Tuning a minibinder against 5-hydroxyisourate hydrolase

The target is 5-hydroxyisourate hydrolase: MSSGATQRLQTLQRHVGSREVGGQISPPPGAKGRGMEPGSSPLTTHVLDTASGLPAQGLYLRLSRLEDRGQQWTELKNSCTDHDGRCPGLLPPGQMKAGTYKLSFDTKGYWQKRGQESFYPYVEVVFTITNETHKFHVPLLLSPWSYTTYRGS

The starting binder is: MEILEKEFTKEEIEEIEKRGKERQKKRGGSEVITNYVPDKKEKEQMAKGMKRLYKYAKKVKNKEDIYEALFVFFDFIKNQ

Folding the sequences together gives this model.
């Protein structure tokens, strides 16, 4: 069986240095989580670094929804892009409600780790979902001085 | 087109446009938002990055949204 419901690394106890089995431990038997991957996630993003020509790994982002009669953003998820520039599980299946959402990307933090000045301290993409049964893809093409977003497929 | 042809062959451009159009037919098109119009030098730098991204896409299994991104970029450059 493939990796379990969570391929995520277990948070190791931080009590010891390297006594843990060498870090090459195979996943436990019963690769739990054939359902671990968010195969039907209703909202996805994909961040592509157009300066390096690679997915943007290690970009922190937040997903929020506008609530309180349109007056307050409520954070739904705080995440970081993986090696493919994606955020699996950004919104669990069944959790999409009609409403106005915001993706907030810490682009300055991303570029600082790469020794680059960034014109934008962060990027926010605000969008409204009216059909809860549809899936939405909101990608970001990112460079130090420019960004592009669009409603993807 | 001249900027794209510096980095992509005509065959690669046709491949990207075909895949991108097919993917967008299922959704009915895309609306693109960009923060400013890049100058020629910036467009050239972006095209080089996008060529590297194309090479990355050839190596991965889940690639179709990357081809869509390439298509969006091509459309953006052509309509400047």
């Amino acid at each position: 069986m493939s990796s379990g419901a969570t391929q995520r690394l277990q948070t190791l106890q931080r009590h010891v240095g390297s006594r843990e089995v060498g870090g090459q431990i195979s996943p436990p038997p019963g690769a739990k989580g054939r359902g671990m991957e968010p195969g039907s996630s209703p909202l996805t993003t994909h961040v592509l670094d157009t300066a390096s020509g690679l997915p943007a790994q290690g970009l922190y982002l937040r997903l929020s929804r506008l609530e309180d009669r349109g007056q307050q953003w409520t954070e739904l998820k705080n995440s970081c892009t993986d090696h493919d520039g994606r955020c699996p599980g950004l919104l669990p299946p069944g959790q999409m409600k009609a409403g106005t959402y915001k993706l907030s990307f810490d682009t300055k933090g991303y570029w600082q780790k790469r020794g680059q000045e960034s014109f934008y301290p962060y990027v926010e993409v605000v969008f409204t979902i009216t059909n809860e049964t549809h899936k939405f893809h909101v990608p970001l093409l990112l460079s130090p001085w420019s960004y592009t977003t669009y409603r993807g497929s | 087109m001249e900027i794209l042809e510096k980095e992509f062959t005509k065959e690669e451009i046709e491949e990207i446009e075909k895949r991108g159009k097919e993917r967008q037919k299922k959704r009915g098109g895309s609306e693109v938002i960009t923060n400013y119009v890049p100058d020629k030098k910036e467009k050239e730098q972006m095209a080089k990055g996008m060529k590297r991204l194309y090479k990355y896409a050839k190596k991965v299994k889940n690639k179709e949204d990357i081809y869509e991104a390439l298509f969006v970029f091509f459309d953006f450059i052509k309509n400047q």

Every structure and every effect on binding described here is computed, not measured.

The first mutant makes the substitution A69G in binder helix 4, where the alanine's backbone hydrogen-bonds to target Y150. Compared with the baseline (the best design so far), A69G is predicted to reduce affinity, and it is dropped. The bond survives, so the cost may lie in glycine's tendency to loosen a helix.

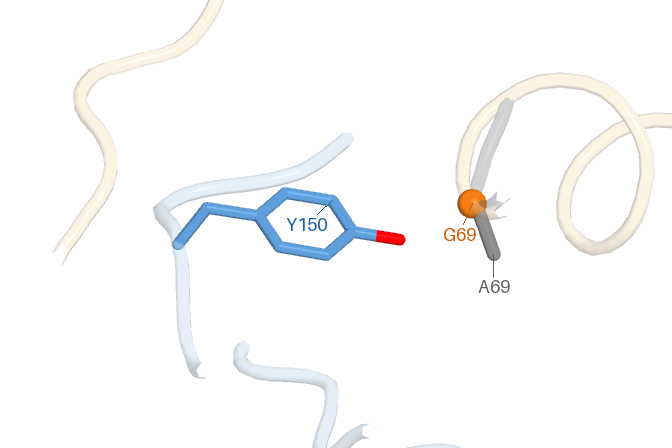
A69G beside target Y150, with the old side chain in gray, the new residue in orange and the target in blue. In every panel, a dashed line is a polar contact in that particular model; only those that persist from model to model count as bonds in the text.

Next come Y36V, at a loop tyrosine resting on target W145 and S146, and G49A, at a helix 3 glycine grazing target T50 and G53. The predicted interaction benefits, and both substitutions join the baseline. The binder shifts, setting V36 against target Y120 and A49 against target T50 and A51. Alanine may fill a small gap and steady the helix, though either change could be responsible.

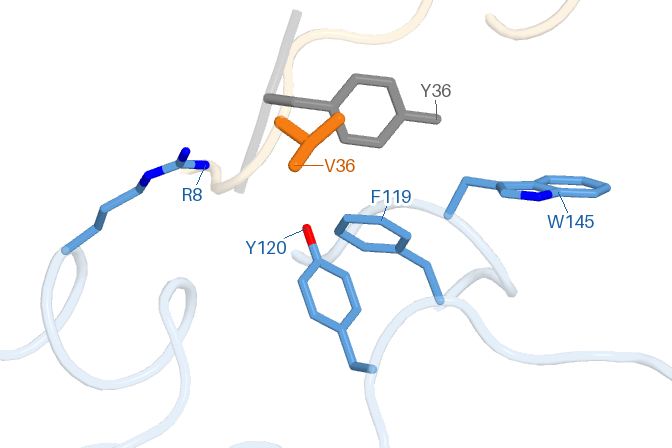
Y36V among target R8, F119, Y120 and W145.

Another mutant combines I3A in helix 1, E31R in the binder's strand and Q45I in helix 3. Of the old residues, only E31 reaches the target, brushing its Y150 and R151. The mutant is predicted to perform worse than the baseline. I45 finds target W145, but V36 leaves target Y120. R31 also puts a positive charge near target R151, a possible cost that cannot be separated from the others.

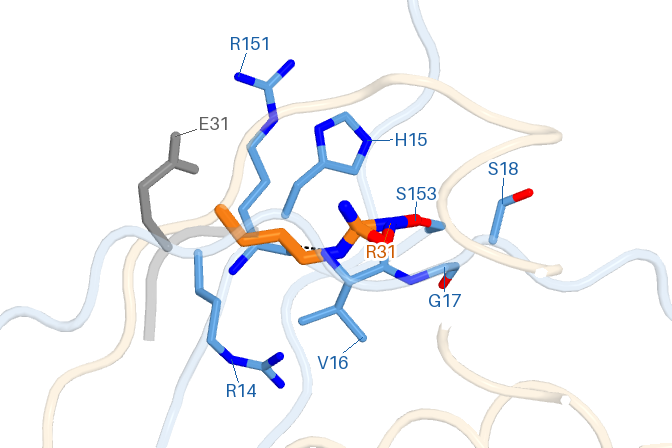
E31R near target R14, H15, V16 and R151.

T34V replaces a strand threonine that hydrogen-bonds to target T148. The computed verdict is an impaired binder. Valine still touches T148 but has no hydroxyl to bond with, and in the shifted pose binder D65 loses its bonds to target H46 and H137. Matching threonine's shape is apparently not enough.

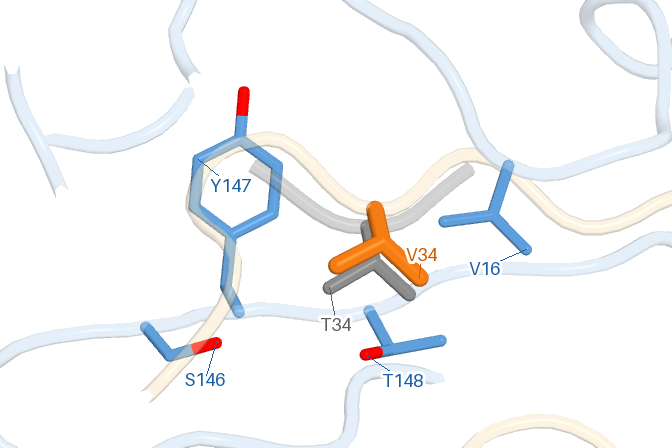
T34V beside target S146, Y147 and T148.

E42Q, Q45I and L53F all fall in helix 3. E42 skims target W145, Q45 has no lasting contact, and L53 lies against target L48 and G53. The modelled interface is plausibly more stable afterward, and all three are kept. Q42 and I45 now rest on target W145, I45 also reaches target A51, and F53 spreads over target L48, D49, G53, L54 and P55. Broader nonpolar packing is a likely reason, with the credit going to the set.

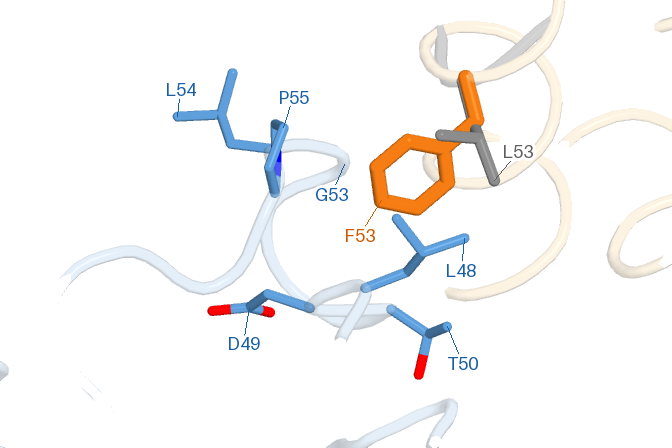
L53F against target L48, D49, G53, L54 and P55.

T34S trims the strand threonine bonded to target T148. This mutant is expected to be a worse binder than the baseline. Serine keeps the bond, although binder V36 loses its backbone bond to target S146. Taken with valine, this suggests that the position needs both the hydroxyl and threonine's strand-favoring branch.

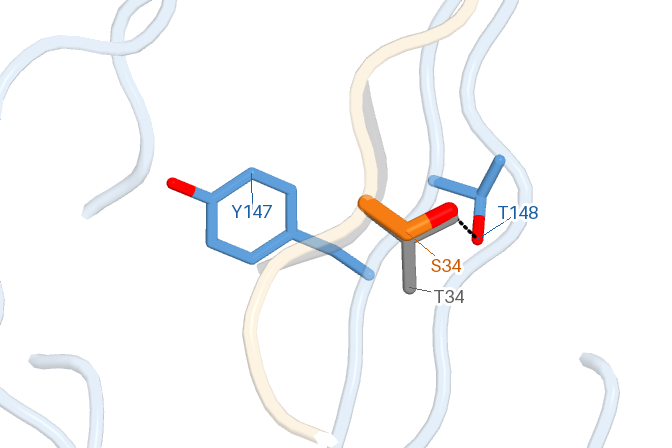
T34S beside target Y147 and T148.

E68V replaces a helix 4 glutamate that lies against target Y150 and G152 and hydrogen-bonds to target S153. It is predicted to reduce affinity sharply relative to the baseline. No reliable pose emerges, but a short, nonpolar valine presumably cannot hold the end of the target chain as glutamate does.

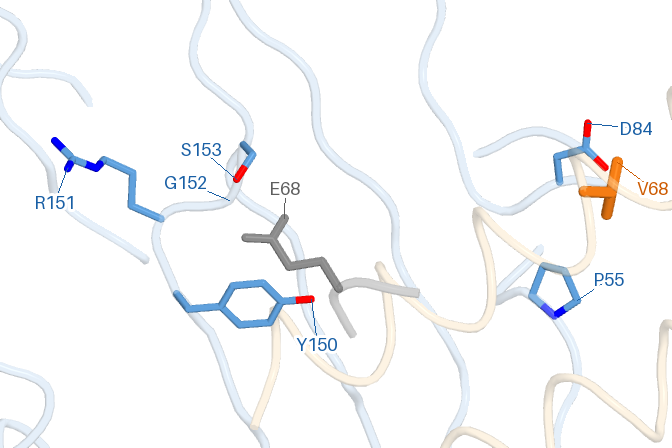
E68V laid onto the earlier pose, near target Y150, G152 and S153.

N35I alters a strand asparagine that nestles against target Y120 and Y147 and pairs backbones with the latter. The predicted interaction suffers badly. The binder can no longer be placed with confidence, so it is only a guess that branched isoleucine crowds this spot.

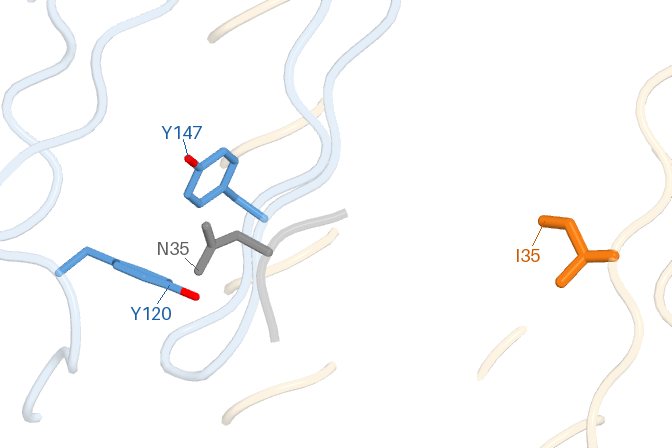
N35I laid onto the earlier pose, beside target Y120 and Y147.

N35A changes the same asparagine, together with A49S, at the alanine touching target T50, and N62D, at a loop residue whose backbone bonds to target R86. The mutant is predicted to perform about on par with the baseline, which stays as it is. A35 retains the pairing with target Y147, S49 bonds to the backbone of target T50 and G53, and D62 forms a salt bridge with target R86. Alanine may fit where isoleucine does not, or the new bonds may offset a loss.

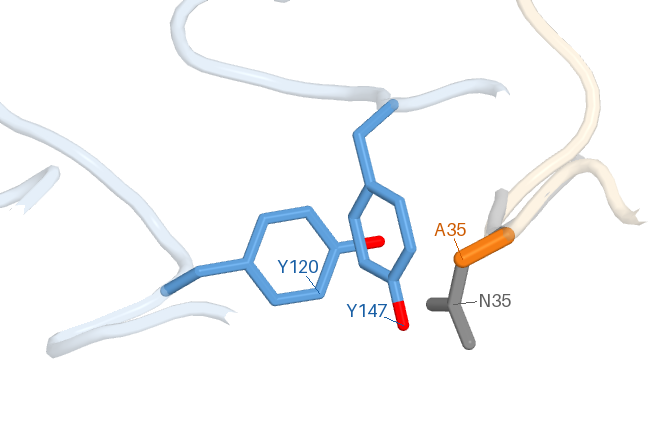
N35A beside target Y120 and Y147.

G28Y puts a large ring on a loop glycine that has no regular partner on the target. The computed verdict is a severely impaired binder. Y28 bonds to target D84, but the pose moves, and binder R27 loses its packing against target S153. Glycine may allow a turn into the strand that tyrosine cannot easily adopt.

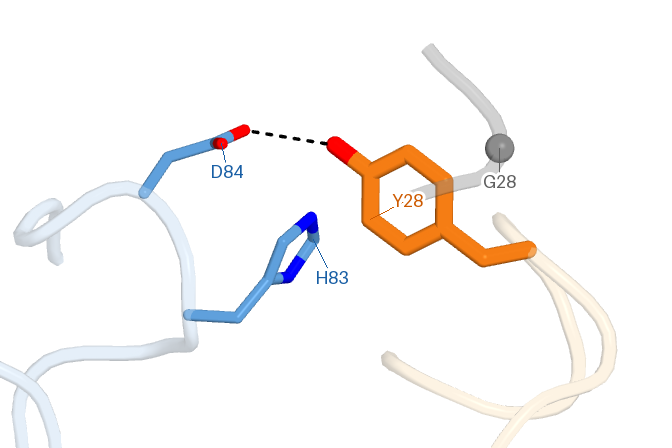
G28Y near target H83 and D84.

Y56K swaps out a helix 3 tyrosine that hydrogen-bonds to target D84. The modelled interface is plausibly less stable. Lysine could in principle pair with that aspartate, yet it settles on no target residue. The rigid ring probably positions its polar tip better than a flexible chain can.

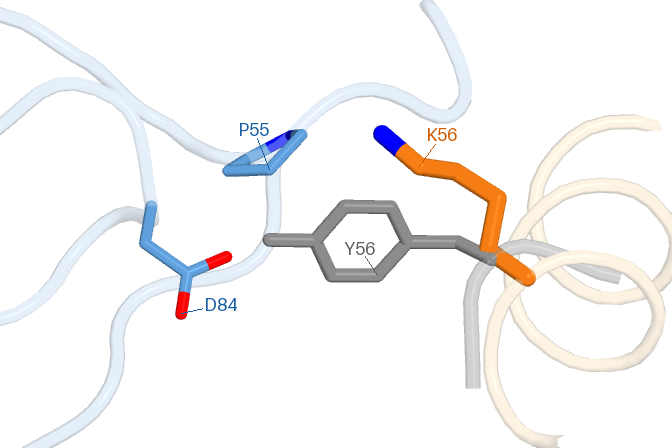
Y56K near target P55 and D84.

I33Y, T34H and A49H arrive together. In the strand, I33 pairs backbones with target T149 and T34 bonds to target T148, while A49 in helix 3 touches target T50. The mutant is expected to be a far worse binder than the baseline. There is no trustworthy pose to inspect. The added rings may overfill close-fitting sites, but none can be singled out.

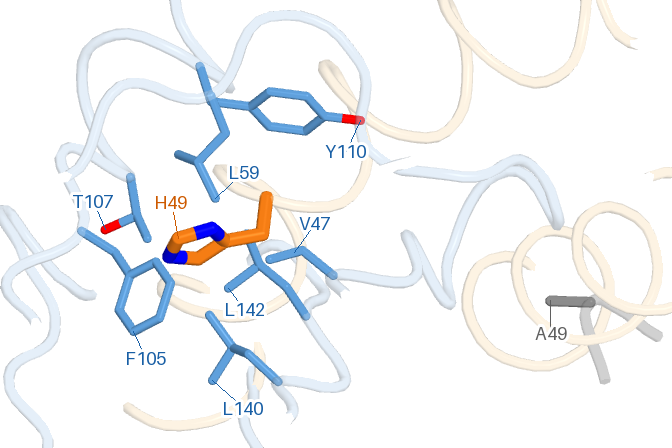
A49H laid onto the earlier pose, with target residues including V47, L140 and L142.

A49G restores the original glycine in helix 3, removing the methyl that meets target T50. Compared with the baseline, it is predicted to reduce affinity. Glycine only grazes target T50 and G53, and binder I45 slips off target A51. This single change supports the idea that the alanine helps in its own right, through packing, helix stability or both.

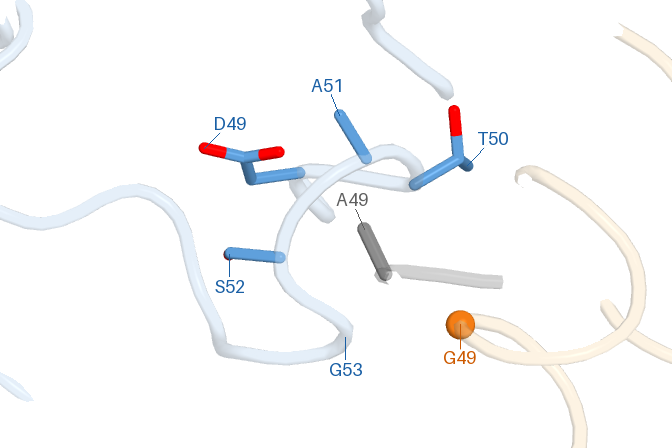
A49G beside target T50, A51 and G53.

K43Q neutralizes a helix 3 lysine that makes no sustained contact with the target. The predicted interaction benefits, and the substitution is carried forward. The pose shifts, but glutamine also stays clear of the target, so the contacts do not explain the gain.

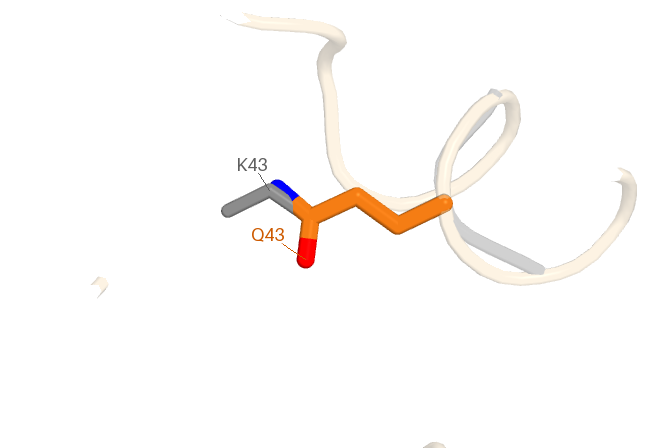
K43Q, with no target residue close enough to draw.

F73L shrinks a helix 4 phenylalanine that likewise lacks a consistent target contact. The mutant is predicted to perform worse than the baseline. Binder L73 and A69 both reach target L141, while binder F53 gains target T50 and loses target P55. The original ring may support the binder's own fold, which could outweigh the added contacts.

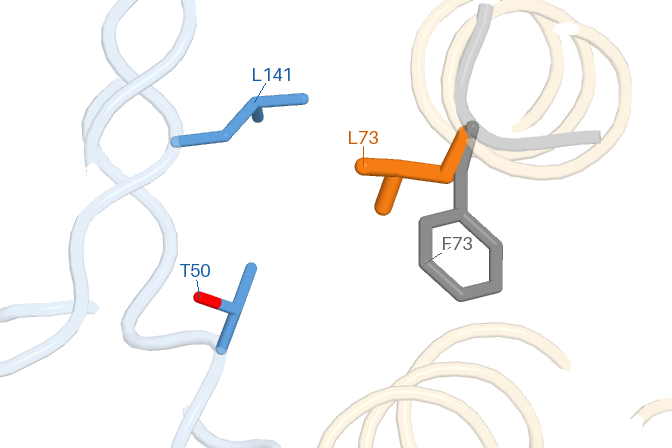
F73L near target T50 and L141.

R27A removes a helix 2 arginine that bonds to the backbone of target G152 and touches target S153. With it comes G29L, at a loop glycine that lightly meets target H15 through S18 and R151. The computed verdict is an impaired binder. Both new residues contact target R151, but binder S30 loses its bond to that residue's backbone. Losing either the arginine's reach or the glycine's flexibility could be to blame.

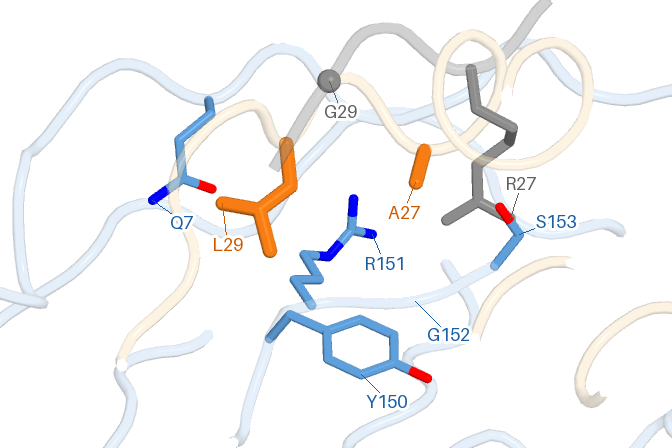
R27A and G29L near target Y150, R151, G152 and S153.

F76L changes a helix 4 phenylalanine lying against target L12 and R14. The modelled interface is plausibly more stable, and L76 enters the baseline. Leucine keeps only the R14 contact, and binder T34 gains a hydrogen bond to that same arginine. The smaller side chain may give target R14 room to settle.

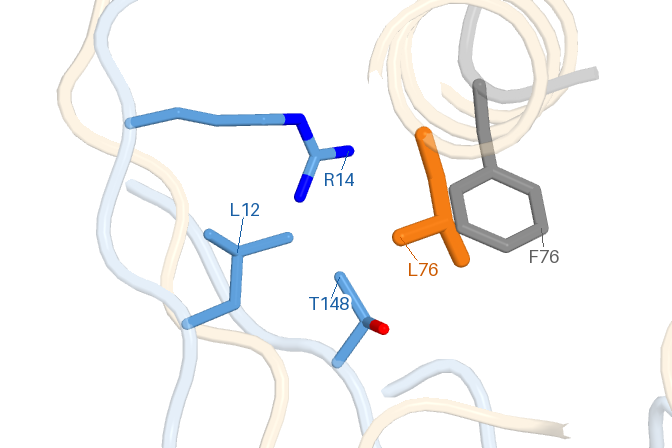
F76L beside target L12, R14 and T148.

R23Q replaces a helix 2 arginine that leans on target S153 and bonds to its backbone. It is paired with N62D, at the loop residue bonded to target R86. The mutant is expected to be a far worse binder than the baseline. D62 forms its salt bridge, but Q23 lets go of the target, and binder S30 and E31 lose bonds to target V16, R151 and Q13. Since N62D was tolerated in another combination, R23Q is the likelier cause, though it is not tested alone.

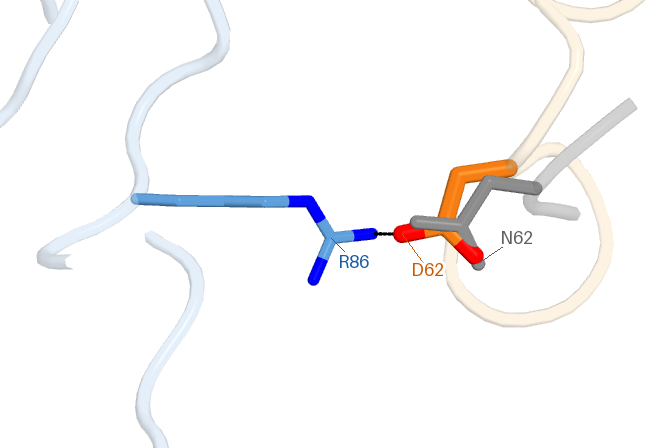
N62D beside target R86.

The best design carries Y36V, E42Q, K43Q, Q45I, G49A, L53F and F76L. It is predicted to bind far better than the starting binder, and its interface is modelled with confidence.

Its sequence is: MEILEKEFTKEEIEEIEKRGKERQKKRGGSEVITNVVPDKKQQEIMAKAMKRFYKYAKKVKNKEDIYEALFVFFDLIKNQ

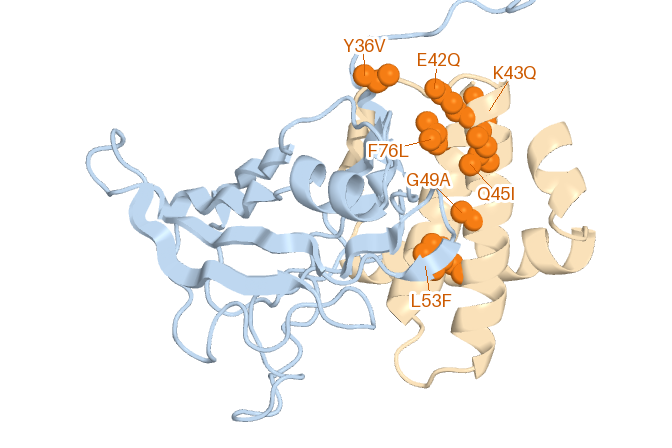
The final complex, with the target in pale blue, the binder in pale orange and the changed side chains as orange spheres.

The predictions favor a binder whose strand and adjoining loop, S30 to V36, make backbone bonds to two stretches of the target, Q10 to V16 and S146 to T149. Here they prefer threonine at 34 to valine or serine. Asparagine suits 35, where alanine is tolerated in combination and isoleucine is strongly disfavored. They also favor long, charged side chains holding target S153: glutamate at 68 and probably arginine at 23.

Along helix 3, the predictions favor a small alanine at 49 against target T50 and a tyrosine at 56 reaching target D84. Q42, I45 and F53 do well as a group, covering target W145 and the region from target L48 to P55. In helix 4, leucine is preferred at 76 beside target R14, but phenylalanine at 73. The changes to avoid are glycine at helical positions 49 and 69, a bulky residue in place of binder G28, and rings at 33, 34 and 49 together. A new contact is no guarantee of better predicted binding, especially when existing ones are lost along the way.